Case Study: A Three-Helix Minibinder on a Bacterial Substrate-Binding Protein

The target is a bacterial protein annotated as the substrate-binding protein of a peptide ABC transporter, and the chain studied may be only one domain of it. Proteins of this class capture peptides outside the membrane and hand them to a transporter. Every structure and outcome below was computed; nothing was measured in an assay.

Target sequence: MAVSIPESDWKKFRRLREVALERFCDRTLQEIAKLAADASSGLHQRYLKIYTLMQRRDREMGRAFDDPRRSWALQQLSVMYALGLLEVGELDAFTDKTREVVKFLSTR

The binder is a minibinder of 72 residues built from three helices.

Starting design: MSSSPARFLEEYLRSALEDLKANPGDPEARRDAKRLYDFFEALATEYGNPRALAAVRSNSPLFEELRRLIAQ

This is the structural model for those sequences.
Amino acid sequence: MAVSIPESDWKKFRRLREVALERFCDRTLQEIAKLAADASSGLHQRYLKIYTLMQRRDREMGRAFDDPRRSWALQQLSVMYALGLLEVGELDAFTDKTREVVKFLSTR
Amino acid sequence: MSSSPARFLEEYLRSALEDLKANPGDPEARRDAKRLYDFFEALATEYGNPRALAAVRSNSPLFEELRRLIAQ
Repeated sequence: MAVSIPESDWKKFRRLREVALERFCDRTLQEIAKLAADASSGLHQRYLKIYTLMQRRDREMGRAFDDPRRSWALQQLSVMYALGLLEVGELDAFTDKTREVVKFLSTR
Repeated sequence: MSSSPARFLEEYLRSALEDLKANPGDPEARRDAKRLYDFFEALATEYGNPRALAAVRSNSPLFEELRRLIAQ
């Protein structure tokens, strides 16, 4: 109960999640394109690198985006922030408690 | 510093434990708890957050109880 986010934060999370997912996919597709074009590696090696990349990115996608529910939106938002998928100011619309927890969990 | 991080993580861990205890046979409550456990492990070990690692250690009894319940 004390961990659950307010309804207003839940609505903002759902909208921001859609944007962040697009950014994640765009970055992943750019990584694939770079690996595919890397002439310093042979064709089979490039294929294996892309396969390995996609396995890792799929785990990250699941952690950040799969099955969004209000009960774990805060942790998903924290993963989005940690992965650099949120732009400056996008956390500003959330309540103070939500922003504090997300920034704390993402501090290095 | 360490008390503040432990307080936030403690709230999370207690919420997950309350959900499991209220709904012991509910697959959704178990999935939520496993997800939370995996998140904190990843935060400490994969993302390299030293405050998260310290907070997990300070909440060890709750963290261990959660692990035990999700294994049932």

The modelled site combined target helices with loops near both ends of the target chain. It offered greasy and aromatic surface (Trp72, Val79, Val101, Phe104, Leu105), basic side chains (Arg63, Arg69) and exposed backbone in the loops. In the starting design, helix 1 of the binder laid Pro5, Phe8, Leu9 and Tyr12 against the target. Helix 2 supplied Phe39 and Leu43 as greasy contacts, while Glu28 and Glu46 formed salt bridges with target Arg69 and Arg63. Binder Arg35 hydrogen-bonded to the backbone of target Asp66 and Asp67, Tyr47 to Arg63, and the loop residue Asn49 to the backbone of Thr107. Each round below changed the running best by one or two edits.

1. The first round made the edit Y12F in helix 1, and predicted binding was unchanged, so the starting design remained the running best. Binder Tyr12 had rested on target Val3 and Leu74. Phe12 kept both contacts and added Gln75. The lost hydroxyl had no listed hydrogen bond to the target, which probably explains why its removal cost so little.

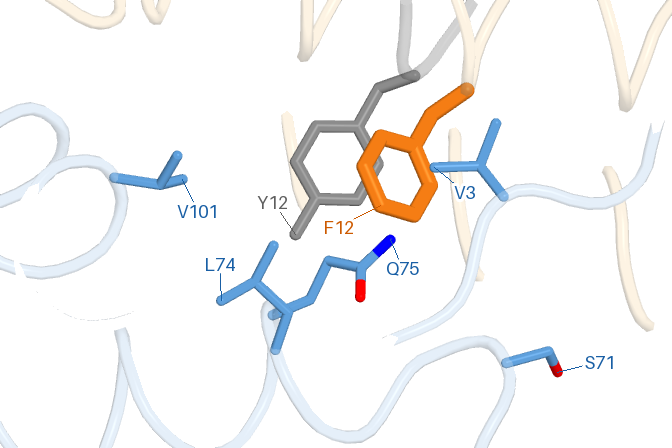
Close-up of Y12F, with the old side chain gray, the new one orange and target residues Val3, Ser71, Leu74, Gln75 and Val101 blue. Each close-up shows one of several predicted models, with close polar atoms joined by dashes; the discussion ignores those that don't recur across predictions.

2. Round two carried the edit F40V in helix 2. The predicted effect was neutral, and the running best stood. Phe40 had only grazed target Leu105, and Val40 made no lasting contact with the target at all. A side chain that contributes so little at the interface can probably be shortened at little cost.

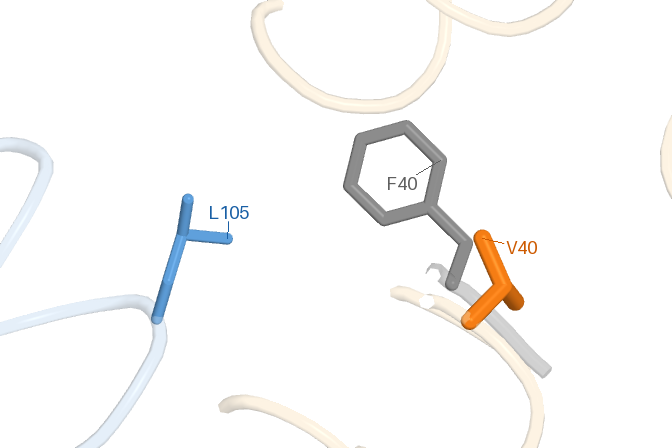
Close-up of F40V beside target residue Leu105.

3. In round three the edit was F8V, in helix 1, and the variant was predicted to bind about as well as the running best, which was kept. Phe8 had covered target Val101; the smaller Val8 only brushed Leu105. The contact shrank without a matching change in the prediction, and the contacts alone do not show why.

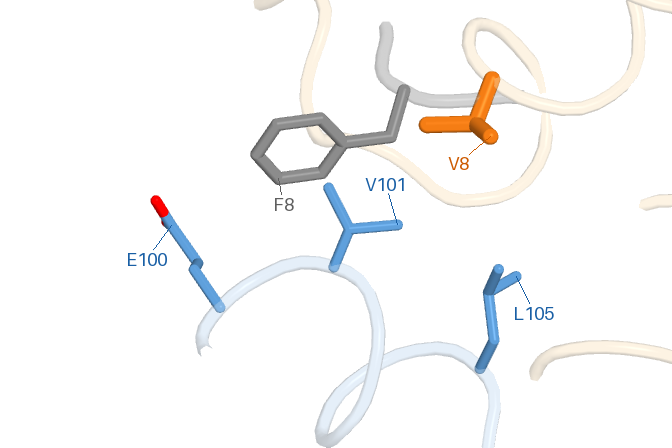
Close-up of F8V near target residues Glu100, Val101 and Leu105.

4. Round four introduced F39W in helix 2. Computed binding stayed level, and the edit was not carried forward. Phe39 had sat on target Gln75 and Val79. Trp39 reached Gln75, Ser78 and Leu105 and hydrogen-bonded to the backbone of Gln75. Both side chains are large and aromatic, so one set of contacts may simply have replaced another of similar worth.

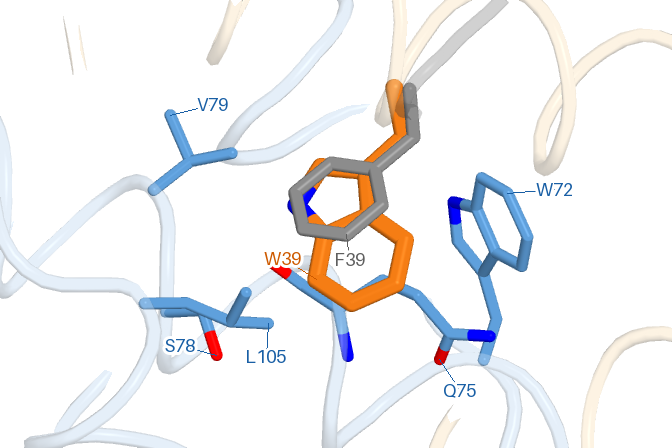
Close-up of F39W with target residues Trp72, Gln75, Ser78, Val79 and Leu105.

5. The edit in round five was E11K in helix 1, and it made a poorer predicted binder; the running best was unchanged. Glu11 had made only slight contact with target Ala2 and Val3, and the model could not place Lys11 dependably. The edit reversed the charge on a surface that carries several basic target residues, which may be why it was unfavorable.

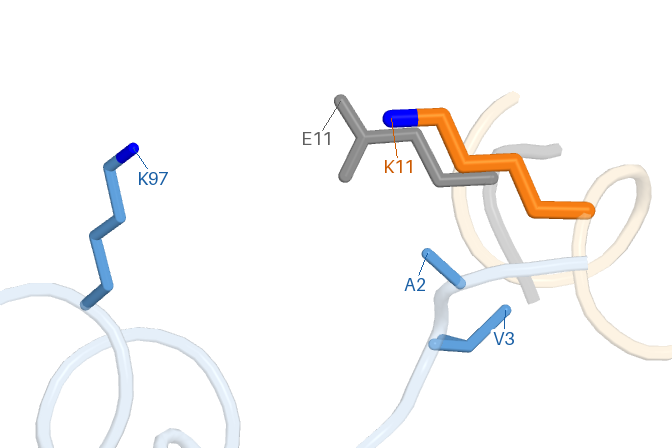
Close-up of E11K near target residues Ala2, Val3 and Lys97.

6. Round six tested E46Y in helix 2. Predicted binding was reduced, and Glu46 was retained. This acid had formed a salt bridge with target Arg63, whereas Tyr46 had no reliable modelled position. Tyrosine carries no negative charge to pair with arginine, so the lost salt bridge is a likely reason for the drop.

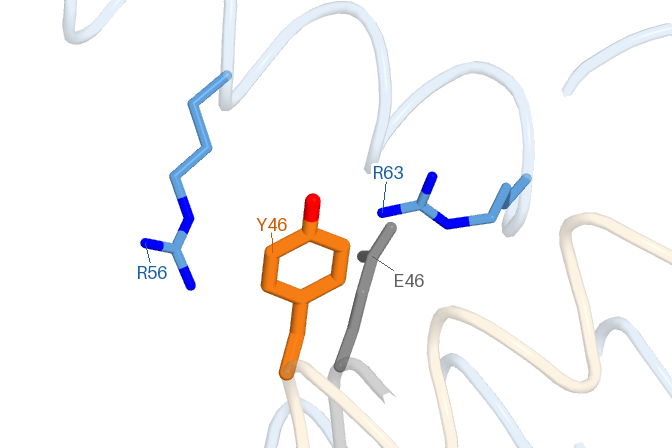
Close-up of E46Y near target residues Arg56 and Arg63.

7. Round seven returned to helix 1 with Y12E, and predicted binding was improved: this variant became the running best. Where Tyr12 had lain against target Val3 and Leu74, Glu12 kept Val3, hydrogen-bonded to its backbone and formed another hydrogen bond with Gln75. Elsewhere, binder Asp38 gained a salt bridge with Arg63, and Tyr47 settled on Val79. The new polar contacts plausibly outweighed the loss of greasy contact with Leu74.

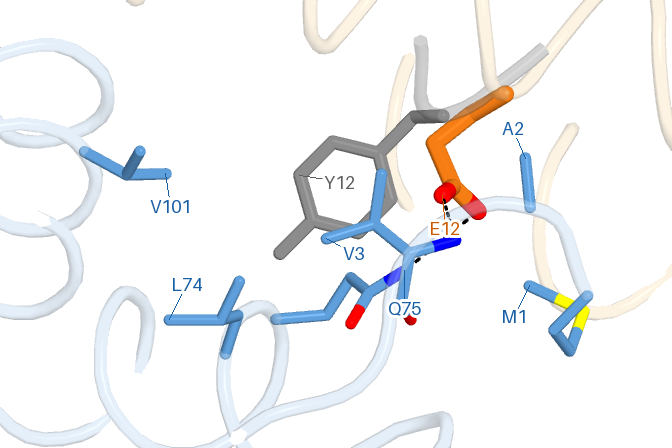
Close-up of Y12E with target residues Met1, Ala2, Val3, Leu74, Gln75 and Val101.

8. Two helix 2 edits, E28R and D38A, came together in round eight, and the pair was predicted to bind worse. Neither was kept. Glu28 had paired with target Arg69 and Asp38 with target Arg63. Arg28 made no lasting contact, and Ala38 only skimmed Arg63. Losing two salt bridges, one of them to a residue of like charge, probably explains the decline, but this round cannot divide the loss between the edits.

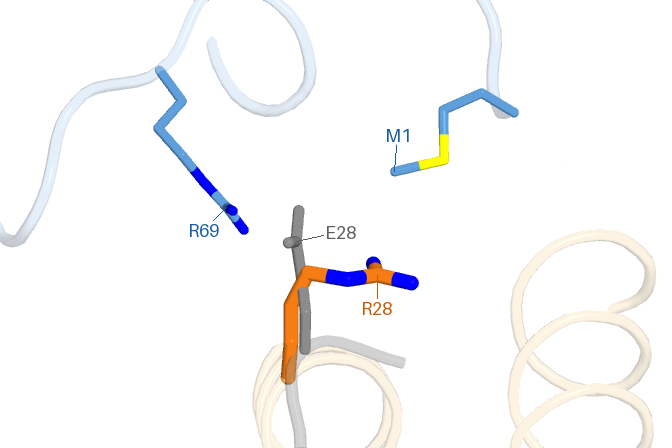
Close-up of E28R near target residues Met1 and Arg69.

9. Round nine joined E12A in helix 1 with Y47R in helix 2. Computed binding went down, and the running best held. Glu12 had hydrogen-bonded to target Gln75 and to the backbone of Val3; Tyr47 had hydrogen-bonded to Arg63 and rested on Val79 and Ala82. Neither replacement was placed with confidence. Alanine cannot make the side-chain hydrogen bonds of glutamate, and Arg47 would bring positive charge toward Arg63, so either edit could have contributed.

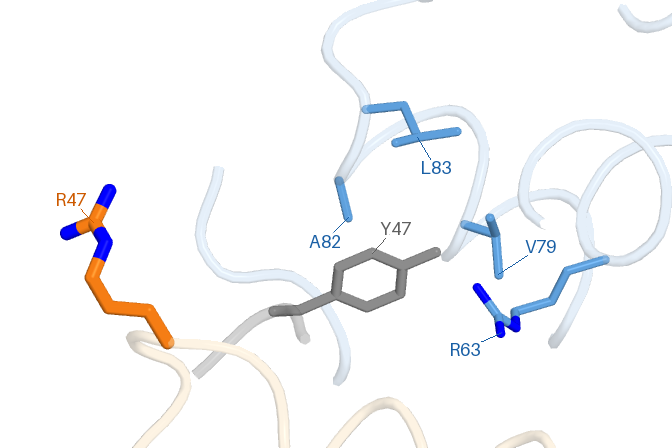
Close-up of Y47R, laid onto the earlier design's pose, with target residues Arg63, Val79, Ala82 and Leu83.

10. The tenth round's edit was A6G, near the start of helix 1. Predicted binding was unchanged, and Ala6 stayed in the running best. Ala6 had rested on target Phe104, which Gly6 only just reached. Pro5 also lost its contact with Val101, and Arg35 its hydrogen bond to the backbone of Asp67. Removing a single methyl group is a small change, though the contacts do not explain why these further losses left the prediction level.

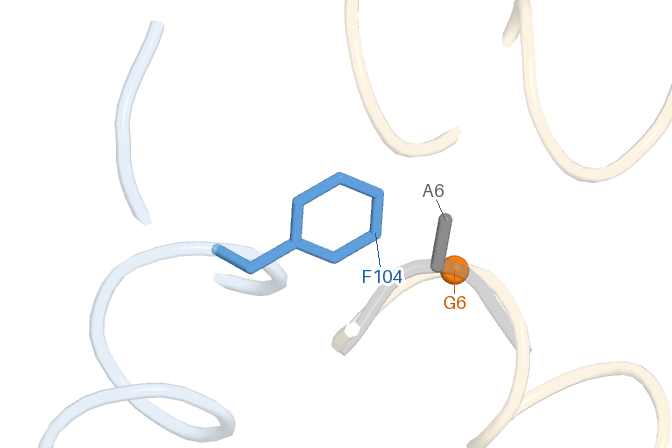
Close-up of A6G at target residue Phe104.

11. Round eleven made the single edit Y47A in helix 2, and the result was a poorer predicted binder. The running best therefore kept Tyr47, with its hydrogen bond to target Arg63 and its contacts with Val79 and Ala82. The model gave Ala47 no dependable position. Alanine has neither the aromatic ring nor the hydroxyl, which probably accounts for the loss.

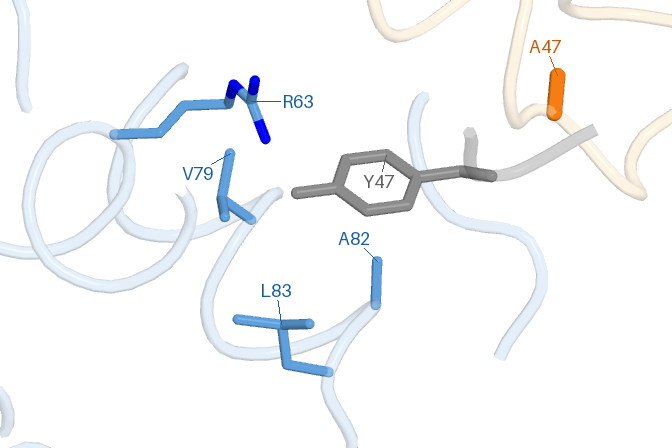
Close-up of Y47A, laid onto the earlier design's pose, with target residues Arg63, Val79, Ala82 and Leu83.

12. Round twelve combined N49S, in the loop between helices 2 and 3, with S58Q in helix 3. Together they produced a large predicted improvement, and both were carried forward. Asn49 had hydrogen-bonded to the backbone of target Phe104 and Leu105 and touched Thr107. Ser49 kept the side-chain hydrogen bond to the backbone of Phe104, joined Leu105 backbone to backbone, and lay against Ser106. Position 58 had no lasting target contact before or after. Binder Leu9 and Ala52 also gained contact with Phe104, and Tyr47 paired with Thr107 through backbone atoms. The small polar serine may suit this close backbone meeting, but the edits were never separated, so neither can be given the credit.

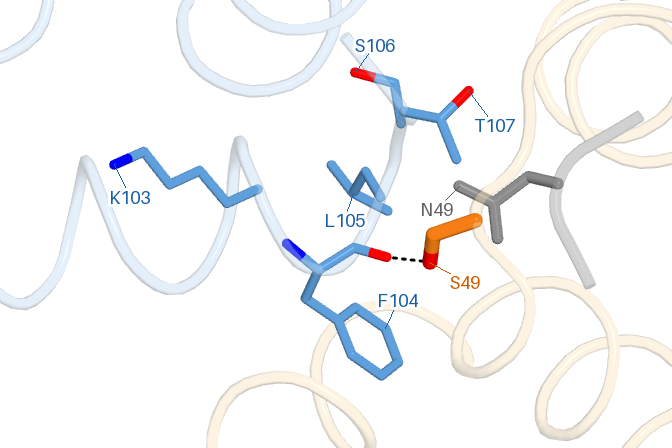
Close-up of N49S with target residues Lys103, Phe104, Leu105, Ser106 and Thr107.

13. In round thirteen the edit was N23S, in the loop between helices 1 and 2. It was neither a better nor a poorer predicted binder, and Asn23 was retained. Neither side chain had a lasting contact with the target. A swap between two small polar residues away from the interface would be expected to matter little.

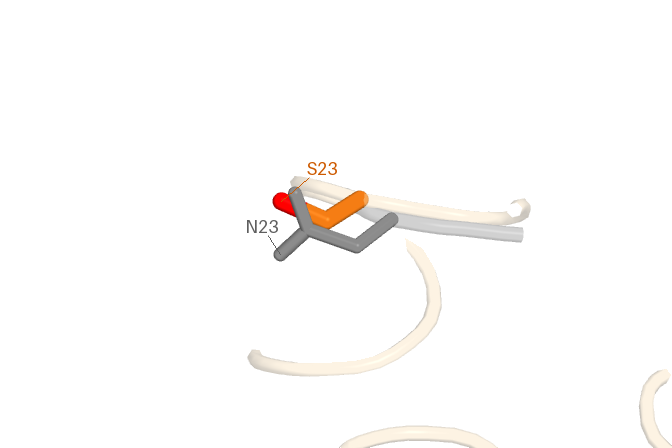
Close-up of N23S, where no target residue is close enough to be drawn.

14. Round fourteen placed a tyrosine in helix 2 through D38Y, and predicted binding fell sharply; the edit was dropped. Asp38 had held a salt bridge with target Arg63, which Tyr38 merely grazed. Tyr47 gained a hydrogen bond to Arg63, but Phe8 lost Gln75, Leu9 lost Phe104, and Arg35 lost its hydrogen bond to the backbone of Asp67. Replacing a small acid with a bulky neutral ring probably cost the charge pairing.

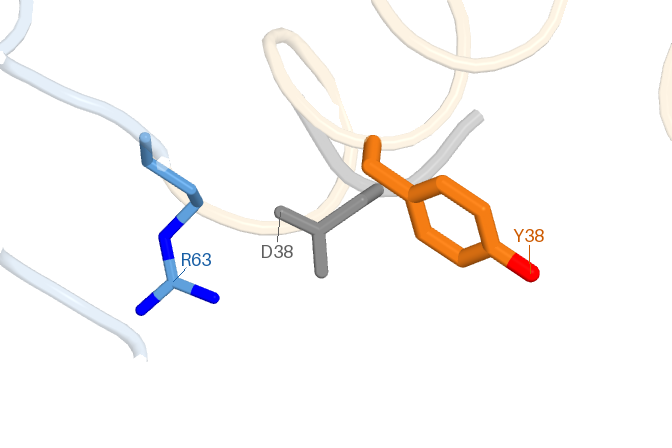
Close-up of D38Y near target residue Arg63.

15. Round fifteen's edit, F8L in helix 1, was predicted to bind better and became the new running best. Phe8 had by now touched target Val3, Leu74, Gln75, Val101 and Leu105, while Leu8 touched Val3 alone. The backbone of binder Ser3 gained a hydrogen bond to Lys97. Against that, Glu12 lost its hydrogen bonds to Gln75 and the backbone of Val3, and Ser15 lost contact with Ala2. With more contacts lost than gained, the listed interactions do not explain the improvement.

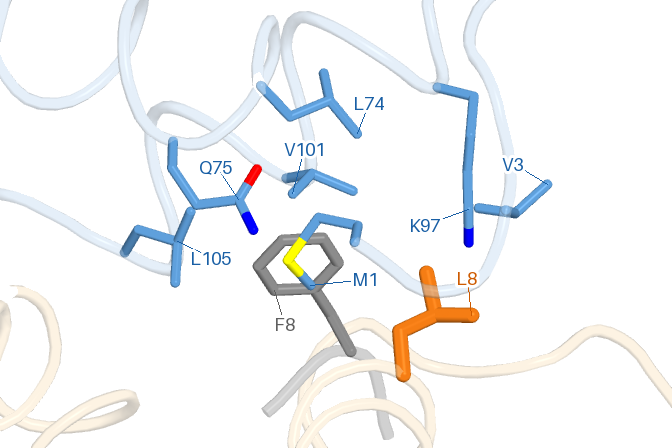
Close-up of F8L with target residues Met1, Val3, Leu74, Gln75, Lys97, Val101 and Leu105.

16. The edit R51A, in helix 3, left computed binding level in round sixteen, and Arg51 stayed. Arg51 had rested on target Phe104, and so did Ala51. The arginine formed no listed salt bridge or hydrogen bond with the target, so its charge was probably of little use here.

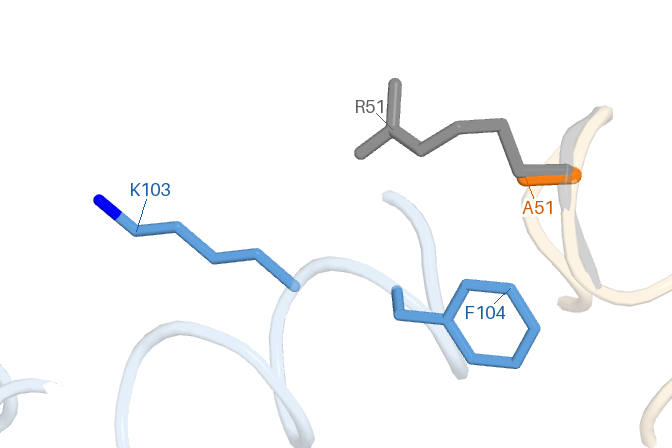
Close-up of R51A near target residues Lys103 and Phe104.

17. One helix 3 residue changed in round seventeen, A52V, and the predicted effect was strongly negative; Ala52 was kept. Ala52 had fitted against target Phe104 and Leu105, while Val52 touched only Leu105. Nearby, Ser49 lost its hydrogen bonds to Phe104 and Leu105, and Tyr47 exchanged its backbone pairing with Thr107 for contacts with Arg63, Leu83 and Arg108. The bulkier valine may have been too large for this close-fitting spot.

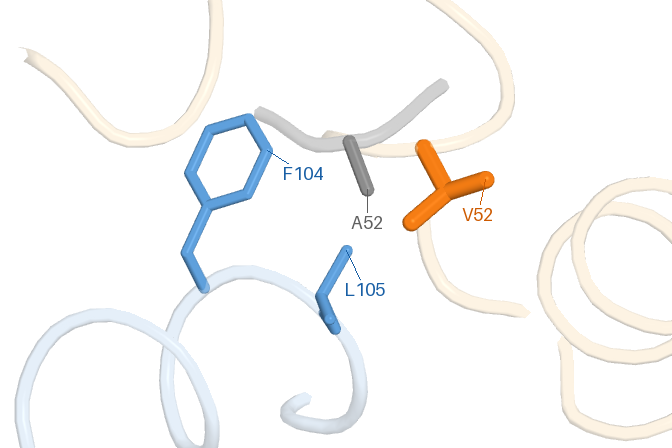
Close-up of A52V with target residues Phe104 and Leu105.

18. Round eighteen paired M1H, at the binder's flexible start, with R51A in helix 3. The pair was a far poorer predicted binder and was not adopted. Neither Met1 nor His1 had a lasting target contact, and Ala51 only grazed Phe104. The whole pose shifted: Ser3 lost its hydrogen bond to Lys97, and Pro5 lost Glu100 and Val101. Since R51A alone had been neutral on this same design, the drop came with M1H or with the combination, but the contacts do not show how.

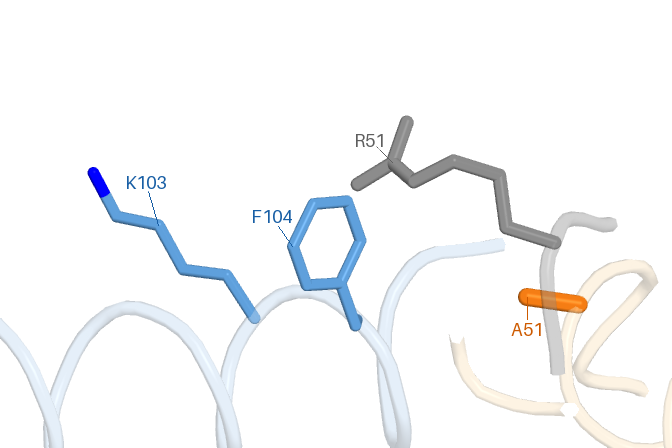
Close-up of R51A, from the round that also carried M1H, near target residues Lys103 and Phe104.

The overall best was the design from round fifteen, which carries F8L, Y12E, N49S and S58Q and is predicted to bind far better than the starting design.

Final design: MSSSPARLLEEELRSALEDLKANPGDPEARRDAKRLYDFFEALATEYGSPRALAAVRQNSPLFEELRRLIAQ

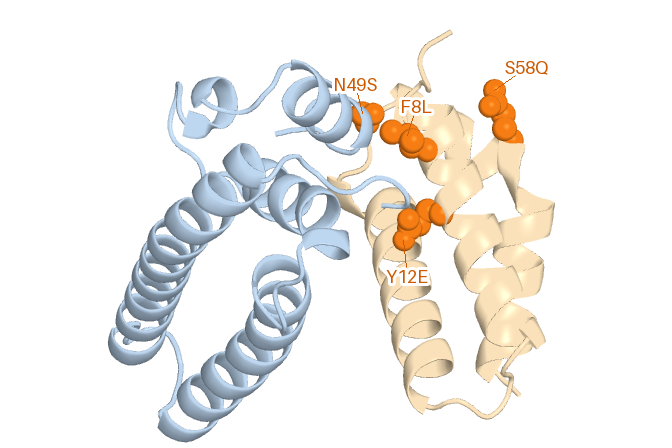
The whole final complex, with the target pale blue, the binder pale orange and the side chains that differ from the start as orange spheres.

What the predictions favor at this target is a greasy core edged with acids and closed by a snug loop. In helix 2, acids at positions 38 and 46 suit target Arg63: D38Y and E46Y both lowered predicted binding. Glu28 faces Arg69, but it was tested only alongside D38A, so its own worth is less certain. Tyrosine is favored at 47, where alanine was predicted to be worse; arginine also did poorly, though only together with E12A.

In helix 1, position 12 favors glutamate over tyrosine beside the target's first residues, while phenylalanine merely matched tyrosine. Position 8 accepts greasy side chains: valine equalled phenylalanine in the starting design, and leucine surpassed it in a later one. At position 39, phenylalanine and tryptophan were predicted to serve equally well.

Around target Phe104 and Leu105, the predictions favor a small residue at 52, and serine at 49 is promising, though it was tested only with S58Q. Positions 6, 23, 40 and 51 tolerated the single edits tried. The changes to avoid are lysine at 11, the loss of the acids facing Arg63, and added bulk at 52.